How does a small protein grip a surface that is both greasy and acidic? The site we are looking at, on a DUF861 domain-containing protein from Eubacteriales, mixes aromatic and aliphatic side chains with carboxylates. Nonpolar groups gain from being buried, while charges pay for leaving water, and our binder, a nanobody, has to negotiate with both. Every structure and binding effect here comes from computation, and none has been measured.

Here is the target: MGEKAMKKLICLSDVKGLHSENKKDVYIEEGTIITPAARDYVKLNNMVFVERKEECKMMDKLDVAGLSKEDLYKILKVLVDRGLLDVETKPYQAEKSGNGFKLVRGNTAKLEALFPDTNGDKVKYVELIHAEDSPMQSGYFTIDRSCFKTTTEIFETYYIVEGVLDIKVNGNKFRAYKGDVLSIPKGSEIECSSEGFVNIFYTCGDK

And here is the starting nanobody: DVQLVESGGGLVQPGGSLRLSCAASESILSLPSVAWYRQGPGEQRELVAVIINRFGPRYADSVKGRFTISRDNAKNMVYLLMSNLRPEDTAVYYCNRRNKSPWGQGTQVTVSS

The predicted pose of the binder on its target:
Amino acid sequence: MGEKAMKKLICLSDVKGLHSENKKDVYIEEGTIITPAARDYVKLNNMVFVERKEECKMMDKLDVAGLSKEDLYKILKVLVDRGLLDVETKPYQAEKSGNGFKLVRGNTAKLEALFPDTNGDKVKYVELIHAEDSPMQSGYFTIDRSCFKTTTEIFETYYIVEGVLDIKVNGNKFRAYKGDVLSIPKGSEIECSSEGFVNIFYTCGDK
Amino acid sequence: DVQLVESGGGLVQPGGSLRLSCAASESILSLPSVAWYRQGPGEQRELVAVIINRFGPRYADSVKGRFTISRDNAKNMVYLLMSNLRPEDTAVYYCNRRNKSPWGQGTQVTVSS
């Protein structure tokens, strides 16, 4: 009860005890010896051995011998896609303080496609400042020889970081260049495009 | 974290319509996106539709023109209006913040005669 020591040896009686309590998970530590009888019993009764480690230490100590980096990425992607692994991997690195300050290292930001499609890398975005951080959200989006249409549901400001943006606003066409700033009212029908590449910093908020 | 709760599932005939609801514990404008997923028996969970705060709705090809995702900011709700339903749309439907744990219980949609 108040004892925290894990057994170094798991015998049949240990797993039978857990099974009789309707416990399907047999928690073990690194180096735990499991008898063949205990192992067989766990298999036959749909139980599972679970190695108890801190998540941070587990990630630091992951042994990838025999696995390529590419193999590891595939495994992690499958696990996350299936909801079998809840890994809090932010698409950026940031520093926070207790008063709500947040600094995002922009050169660490990884953009993702708006939606999987046959040409899925053409419009990408990353949100860096979330609603839980600030009443105004911020991030980047990029367009690579493509377009998208939307109707704004919130006031938005764009800053053109690089490249050229073609934008149609309620049927009227404009072209914006590096350094330009756009104010886009709530409820605007917009079509954003680029004949090449454009990187846009955006900010938006509920008010 | 914001909690999302699904409702509105049921039994419907082929060609019928059904509206699913996703209630948020906080303002839905505070979320970068809200998505509907579905999972049929023995299948992987698949993305069906997403409403992205600034980019509007996007849909899987299998449901384009039949499903509409929308939100009601005053009620703090996200909806999935499903029309012209087919037997292959039978699944448990989940709303989620882009494949993040924890998942809700989901809401069952069954399309059969």

Numbering runs sequentially along each chain, with no antibody scheme. Substitutions are always in the binder, and each step is compared with the current lead, the best design up to that point.

Step 1, F55V, is predicted to destabilize the complex. The binder's F55, in CDR2, nestles among the target's L114, Y125, F141 and F148, with a backbone hydrogen bond to T150. With valine there, no reliable binding pose emerges. Valine is hydrophobic too, but it is probably too short to fill this pocket.

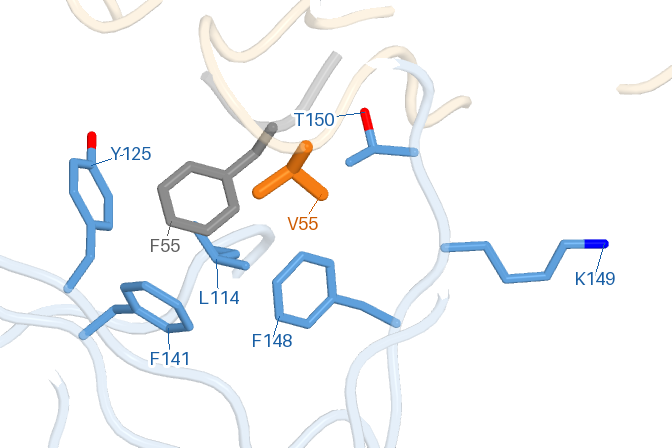
F55V near the target's L114, Y125, F141 and F148, with the old side chain gray, the new one orange and target residues blue. The close-ups each come from a single predicted structure, whose polar contacts are dashed; the text follows the consensus of the predictions, so the two can differ.

Step 2 is F55R, and it is expected to reduce affinity. Arginine has plenty of reach, yet the binder's placement again becomes uncertain. A reasonable inference is that the pocket's aromatic walls offer too little compensation for burying a charge.

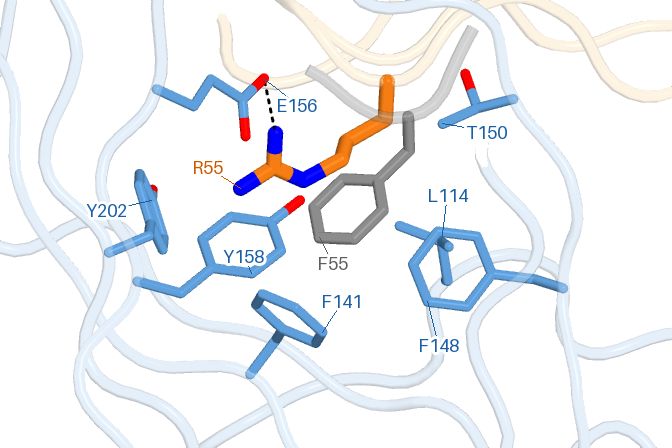
F55R with the target's F141, F148, E156 and Y158.

In step 3, R98Q leaves predicted affinity about the same. The binder's R98, in CDR3, forms a salt bridge with the target's E112 and hydrogen bonds to Y125 and the A113 backbone. Glutamine only grazes L114 and Y125, while the binder's L47 picks up the target's P116. Those polar bonds apparently yield little net gain, perhaps because water serves nearly as well. We keep arginine.

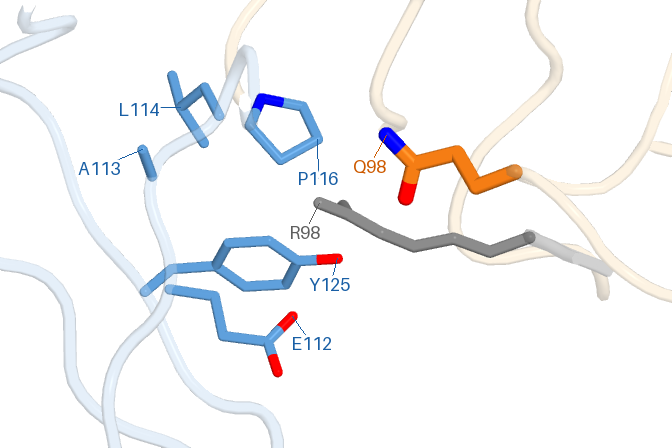
R98Q beside the target's E112, A113 and Y125.

V50E+F55I, step 4, is predicted to destabilize the complex. The binder's V50, in CDR2, normally rests against the target's F115, and F55 fills the pocket; the variant has no dependable pose. A carboxylate against a phenyl ring could be the trouble, as could isoleucine's branching close to the backbone. We cannot separate the two.

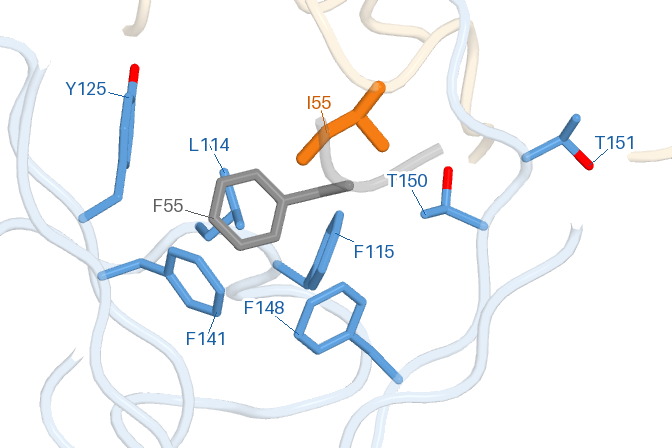
F55I among the target's L114, Y125, F141 and F148.

With R58Y, step 5, we expect no real change in affinity. Tyrosine retains this CDR2 position's contact with the target's F115 and adds T118, and the pose shifts. The binder's S30 meets the target's E132, its I52 meets F115, and its R54 makes a backbone hydrogen bond with E153. Meanwhile the binder's L47, R54 and F55 lose the target's F115, F141 and Y125, respectively. The exchange seems to balance, and the starting design remains the current lead.

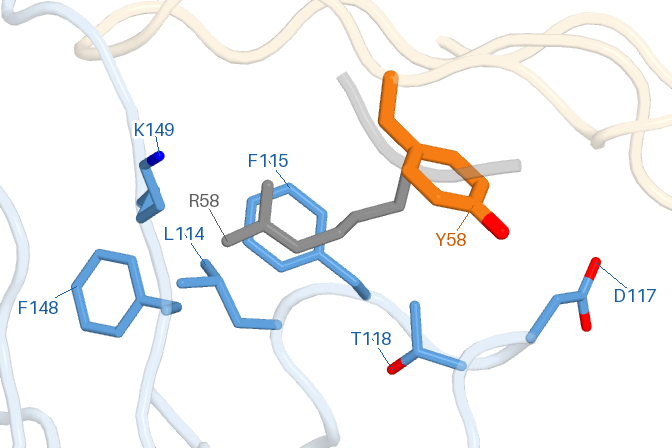
R58Y near the target's F115 and T118.

Step 6, P32D+R54V, is predicted to stabilize the complex. The binder's R54, in CDR2, lies against the target's F141 and Y202, with a salt bridge to E156 and a hydrogen bond to Y158. Valine keeps only Y202. In CDR1, D32 touches the target's E127 as proline does, but now sets like charges side by side. The binder's L47 also gains the target's P116.

These contacts do not readily explain the gain. Perhaps burying arginine costs more than its bonds repay, or removing proline frees the loop. Neither substitution can take the credit alone, and both enter the current lead.

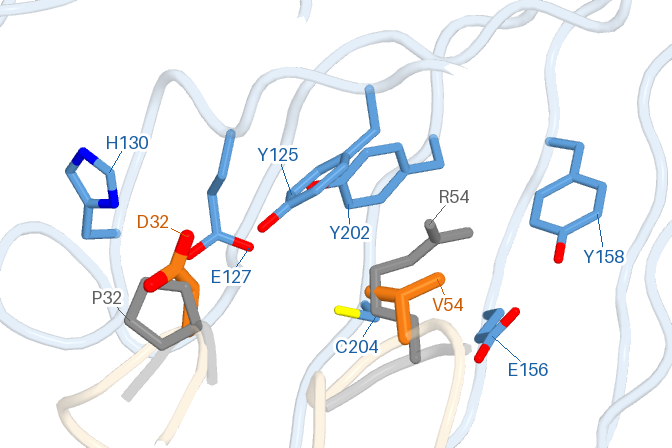
P32D+R54V with the target's E127, E156, Y158 and Y202.

For step 7, R97W, the prediction is essentially unchanged stability. The binder's R97, in CDR3, trades its salt bridge with the target's E132 for a glancing touch by tryptophan. That ion pair seems to contribute little, and we leave the current lead alone.

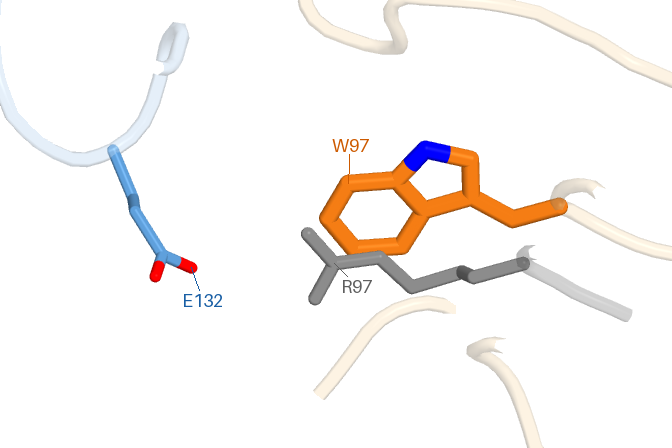
R97W beside the target's E132.

Step 8 combines F55Y+R98V and is expected to reduce affinity sharply. In the current lead, the binder's F55 occupies the aromatic pocket and R98 hydrogen bonds to the target's Y125 and A113 backbone. The variant cannot be placed with confidence. Since glutamine is tolerated at 98, we might suspect tyrosine's hydroxyl of crowding the pocket, but valine could do damage that glutamine does not.

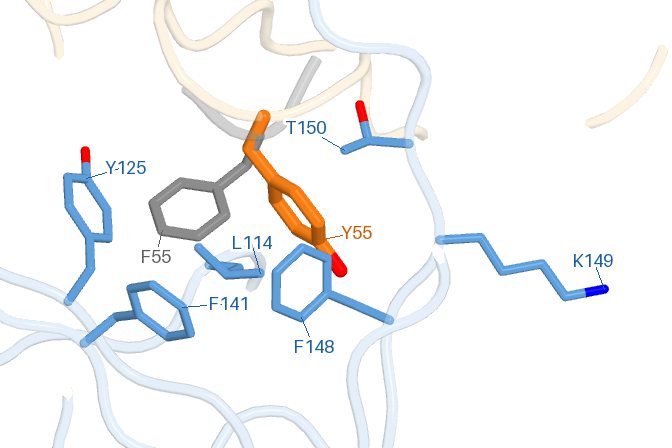
F55Y, with the variant laid onto the earlier pose, near the target's Y125, F141 and F148.

S101T, in step 9, has no appreciable effect on predicted affinity. Neither serine nor threonine makes lasting contact with the target from this CDR3 position, so the extra methyl group has little to work with. Serine stays.

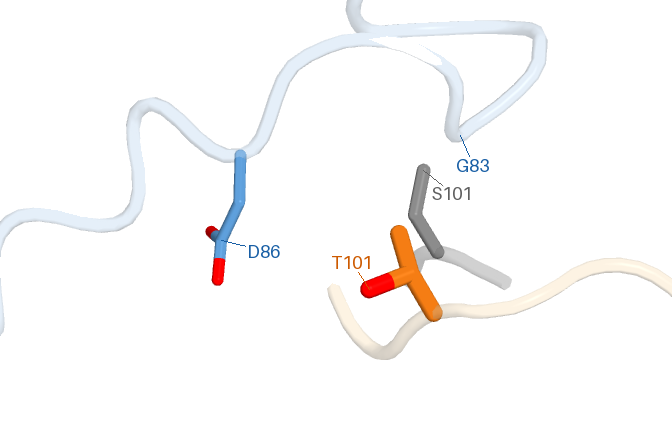
S101T near the target's G83 and D86.

Step 10, L29D+I52M, is predicted to destabilize the complex. The binder's L29, in CDR1, skims the target's D206, and I52, in CDR2, leans on Y125. After the substitutions the pose is uncertain. Aspartate might repel D206, or flexible methionine might support the tyrosine less well than compact isoleucine.

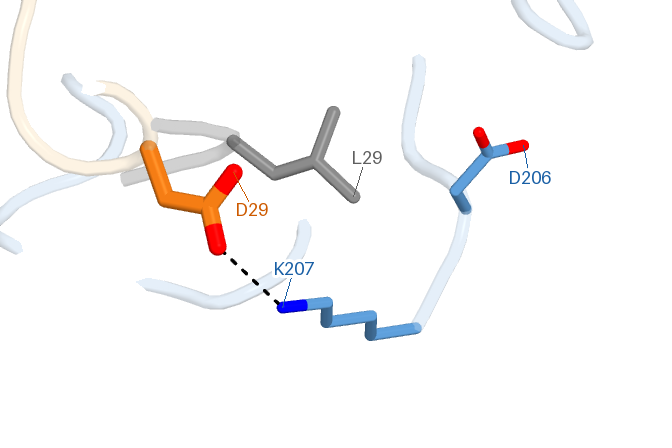
L29D near the target's D206 and K207.

We expect a large reduction in affinity from step 11, D32L+R58W. The binder's D32 sits against the target's E127, and R58 lies along L114 and F115; the variant yields no trustworthy pose. Notice that removing an apparent repulsion guarantees nothing. Position 32 may need a polar group in this pose, or tryptophan may be too bulky at 58, although tyrosine is tolerated there in the starting design.

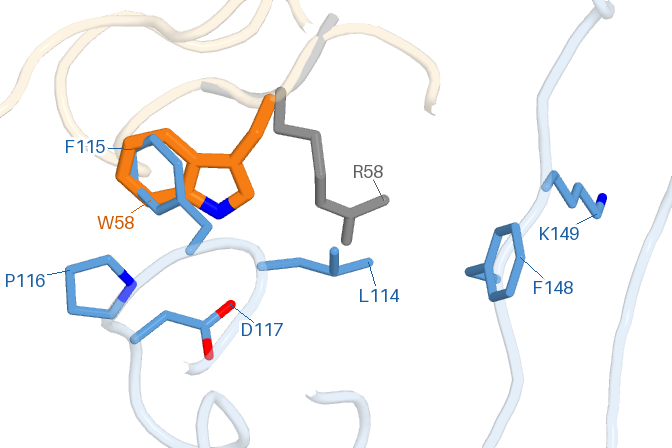
R58W, with the variant laid onto the earlier pose, beside the target's L114 and F115.

Step 12, L31F+G56F, is predicted to destabilize the complex severely. The binder's L31, in CDR1, has no persistent target contact, and G56, in CDR2, just brushes T150. With both rings added, no pose is convincing. Glycine permits tight approaches and unusual backbone angles, so losing it next to position 55 is a plausible cause, though L31F may also disturb its own loop.

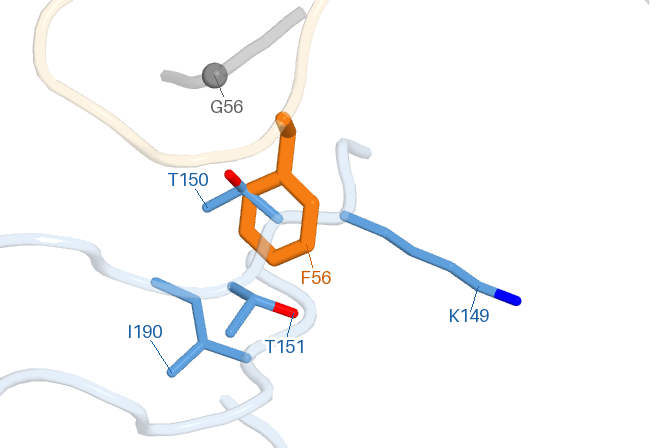
G56F, with the variant laid onto the earlier pose, near the target's K149, T150 and T151.

Predicted stability holds steady with Y59M, step 13. Tyrosine and methionine each make only marginal contact with the target's F115 from this CDR2 position, so there seems little to win or lose. We keep tyrosine.

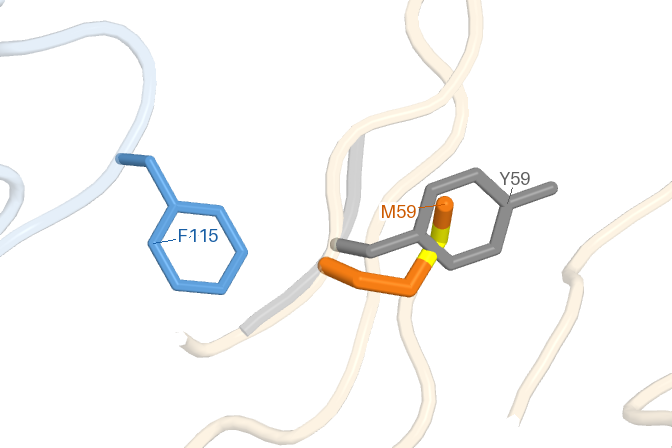
Y59M beside the target's F115.

In step 14, L29F+R97S is expected to leave affinity much as it is. The binder loses the light touch of L29 on the target's D206 and the salt bridge from R97 to E132, and neither replacement finds a steady partner. This agrees with step 7 that the bridge is dispensable. Neither substitution is carried forward.

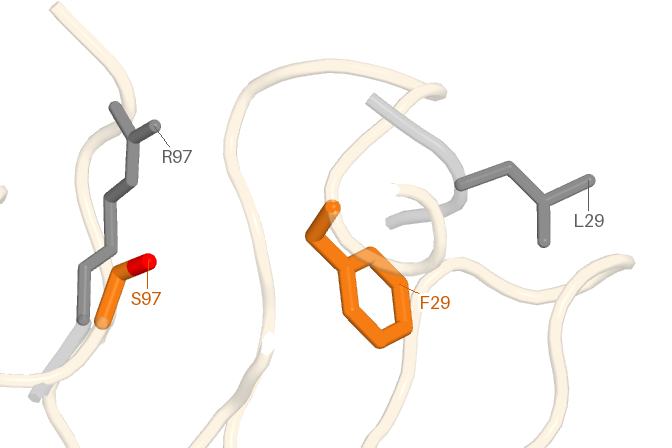
L29F+R97S, with the old binder laid onto the new pose and no target residue close enough to draw.

Step 15, F55L, is expected to enhance affinity. Leucine keeps phenylalanine's contacts with the target's Y125, F141 and F148, and exchanges L114 for V123. Nearby, the binder's V54 gains the target's F141 and Y158, and its D32 gains Y125, while L47 loses P116.

So the pocket does not require a ring. Leucine is longer than valine, branches farther from the backbone than isoleucine, and lacks the polar groups of arginine and tyrosine. It plausibly fills the space while letting its neighbors settle closer. F55L joins the current lead.

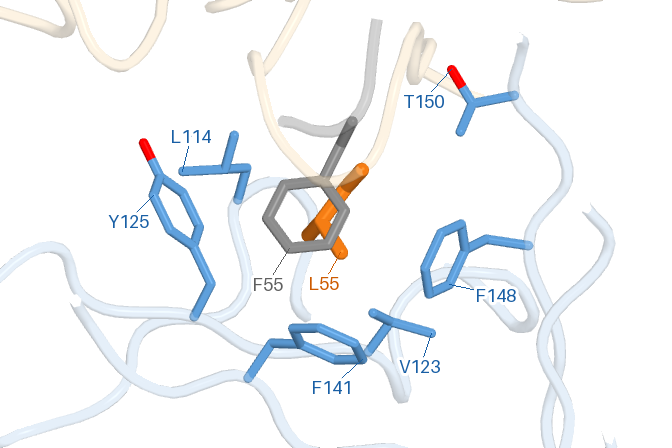
F55L among the target's L114, V123, Y125, F141 and F148.

N53R+R98K, step 16, is predicted to stabilize the complex. The binder's N53, in CDR2, only grazes the target's Q137 and E156. Arginine reaches Q137, I154 and C204 and forms a salt bridge with E127, the very carboxylate beside the binder's D32, where a positive charge could ease the repulsion. At 98, lysine keeps the salt bridge to the target's E112 but gives up arginine's contacts with L114 and Y125. The new contacts point toward R53, although the substitutions are not tested separately. We carry both forward.

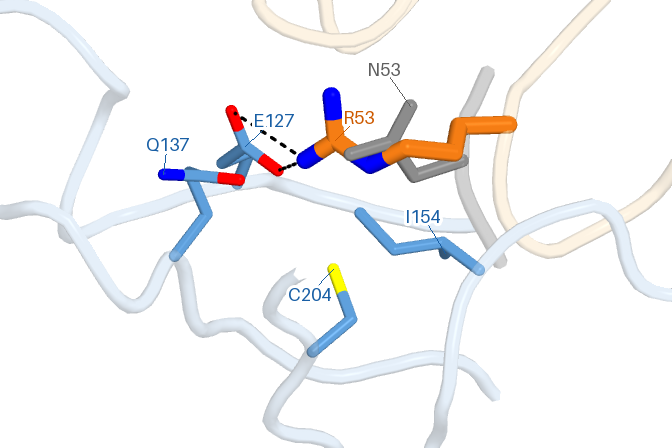
N53R with the target's E127, Q137, I154 and C204.

Step 17, R58Q+K100R, is expected to reduce affinity. By now the binder's R58 forms a salt bridge with the target's D121, and glutamine replaces that with a contact to L114. In CDR3, R100 preserves lysine's bridge to the target's E88 but comes close to the positive K90, and the binder's S101 loses the target's D86. Either the lost attraction or the new repulsion could be responsible, and the current lead stands.

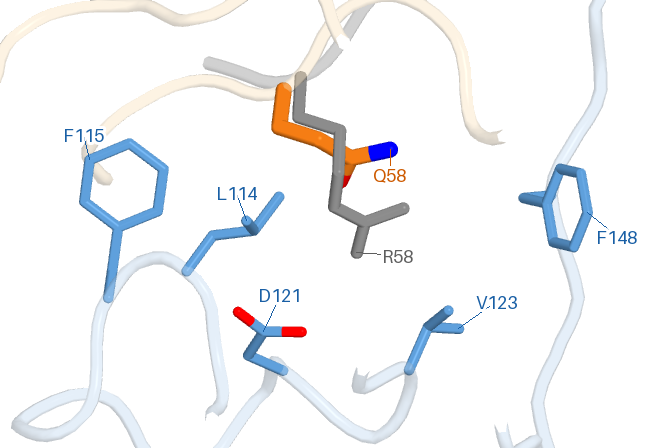
R58Q near the target's L114, F115 and D121.

L29R+D32E, step 18, is predicted to destabilize the complex. Where the binder's L29 skims the target's Q137 and E153, arginine makes a salt bridge with D206 and a hydrogen bond to the E153 backbone, but approaches the positive K186. E32, like D32, hydrogen bonds to the target's Y125 and sits against E127.

Elsewhere, the binder's V50 gains the target's L114, and its D1 moves away from the like-charged E132. However, the binder's S33 loses a hydrogen bond to the target's Y125, and its V54 loses Y158. Disturbing the center of the interface may outweigh the gains at the edge.

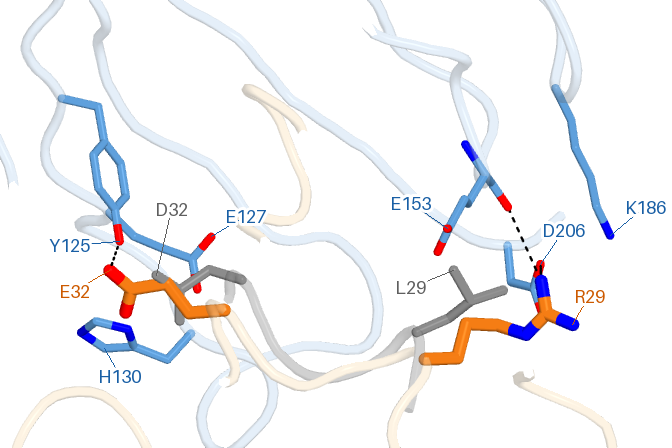
L29R+D32E with the target's Y125, E127, E153, K186 and D206.

The best design overall is therefore the one from step 16, carrying P32D+N53R+R54V+F55L+R98K. It is predicted to form a far more stable complex than the starting nanobody, with moderate confidence in the modelled interface.

Its sequence is: DVQLVESGGGLVQPGGSLRLSCAASESILSLDSVAWYRQGPGEQRELVAVIIRVLGPRYADSVKGRFTISRDNAKNMVYLLMSNLRPEDTAVYYCNRKNKSPWGQGTQVTVSS

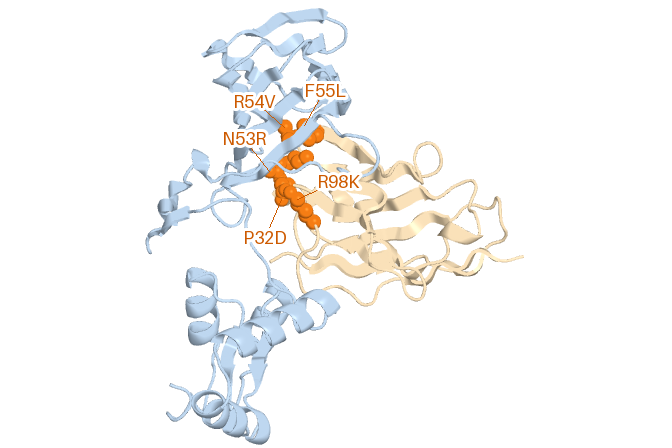
The whole final complex, with the target pale blue, the binder pale orange and side chains that differ from the start as orange spheres.

What, then, does this target want? The predictions favor a close-fitting nonpolar center built on CDR2. The clearest case is leucine at binder position 55, among the target's V123, Y125, F141 and F148. Beside it, valine at 54 meets the target's F141, Y158 and Y202, while the binder's L47, V50, I52 and A60 cover the patch formed by the target's L114 and F115.

Around that center, the favored design pairs positive side chains with the target's acids: R53 with E127, R58 with D121, R71 with E153, K98 with E112 and K100 with E88. Its D32 and S33 hydrogen bond to the target's Y125. These preferences are less certain, since they rest on paired substitutions or on contacts alone, and a salt bridge is not automatically valuable. Binder positions 59, 97 and 101 tolerate the changes tried.

The predictions argue against a short or positively charged side chain at binder position 55. More tentatively, they discourage a hydroxyl or early branching there, an acid at 50, bulk at 56, and swapping out D32. Above all, they favor keeping the nonpolar center well fitted over collecting extra bonds at the rim.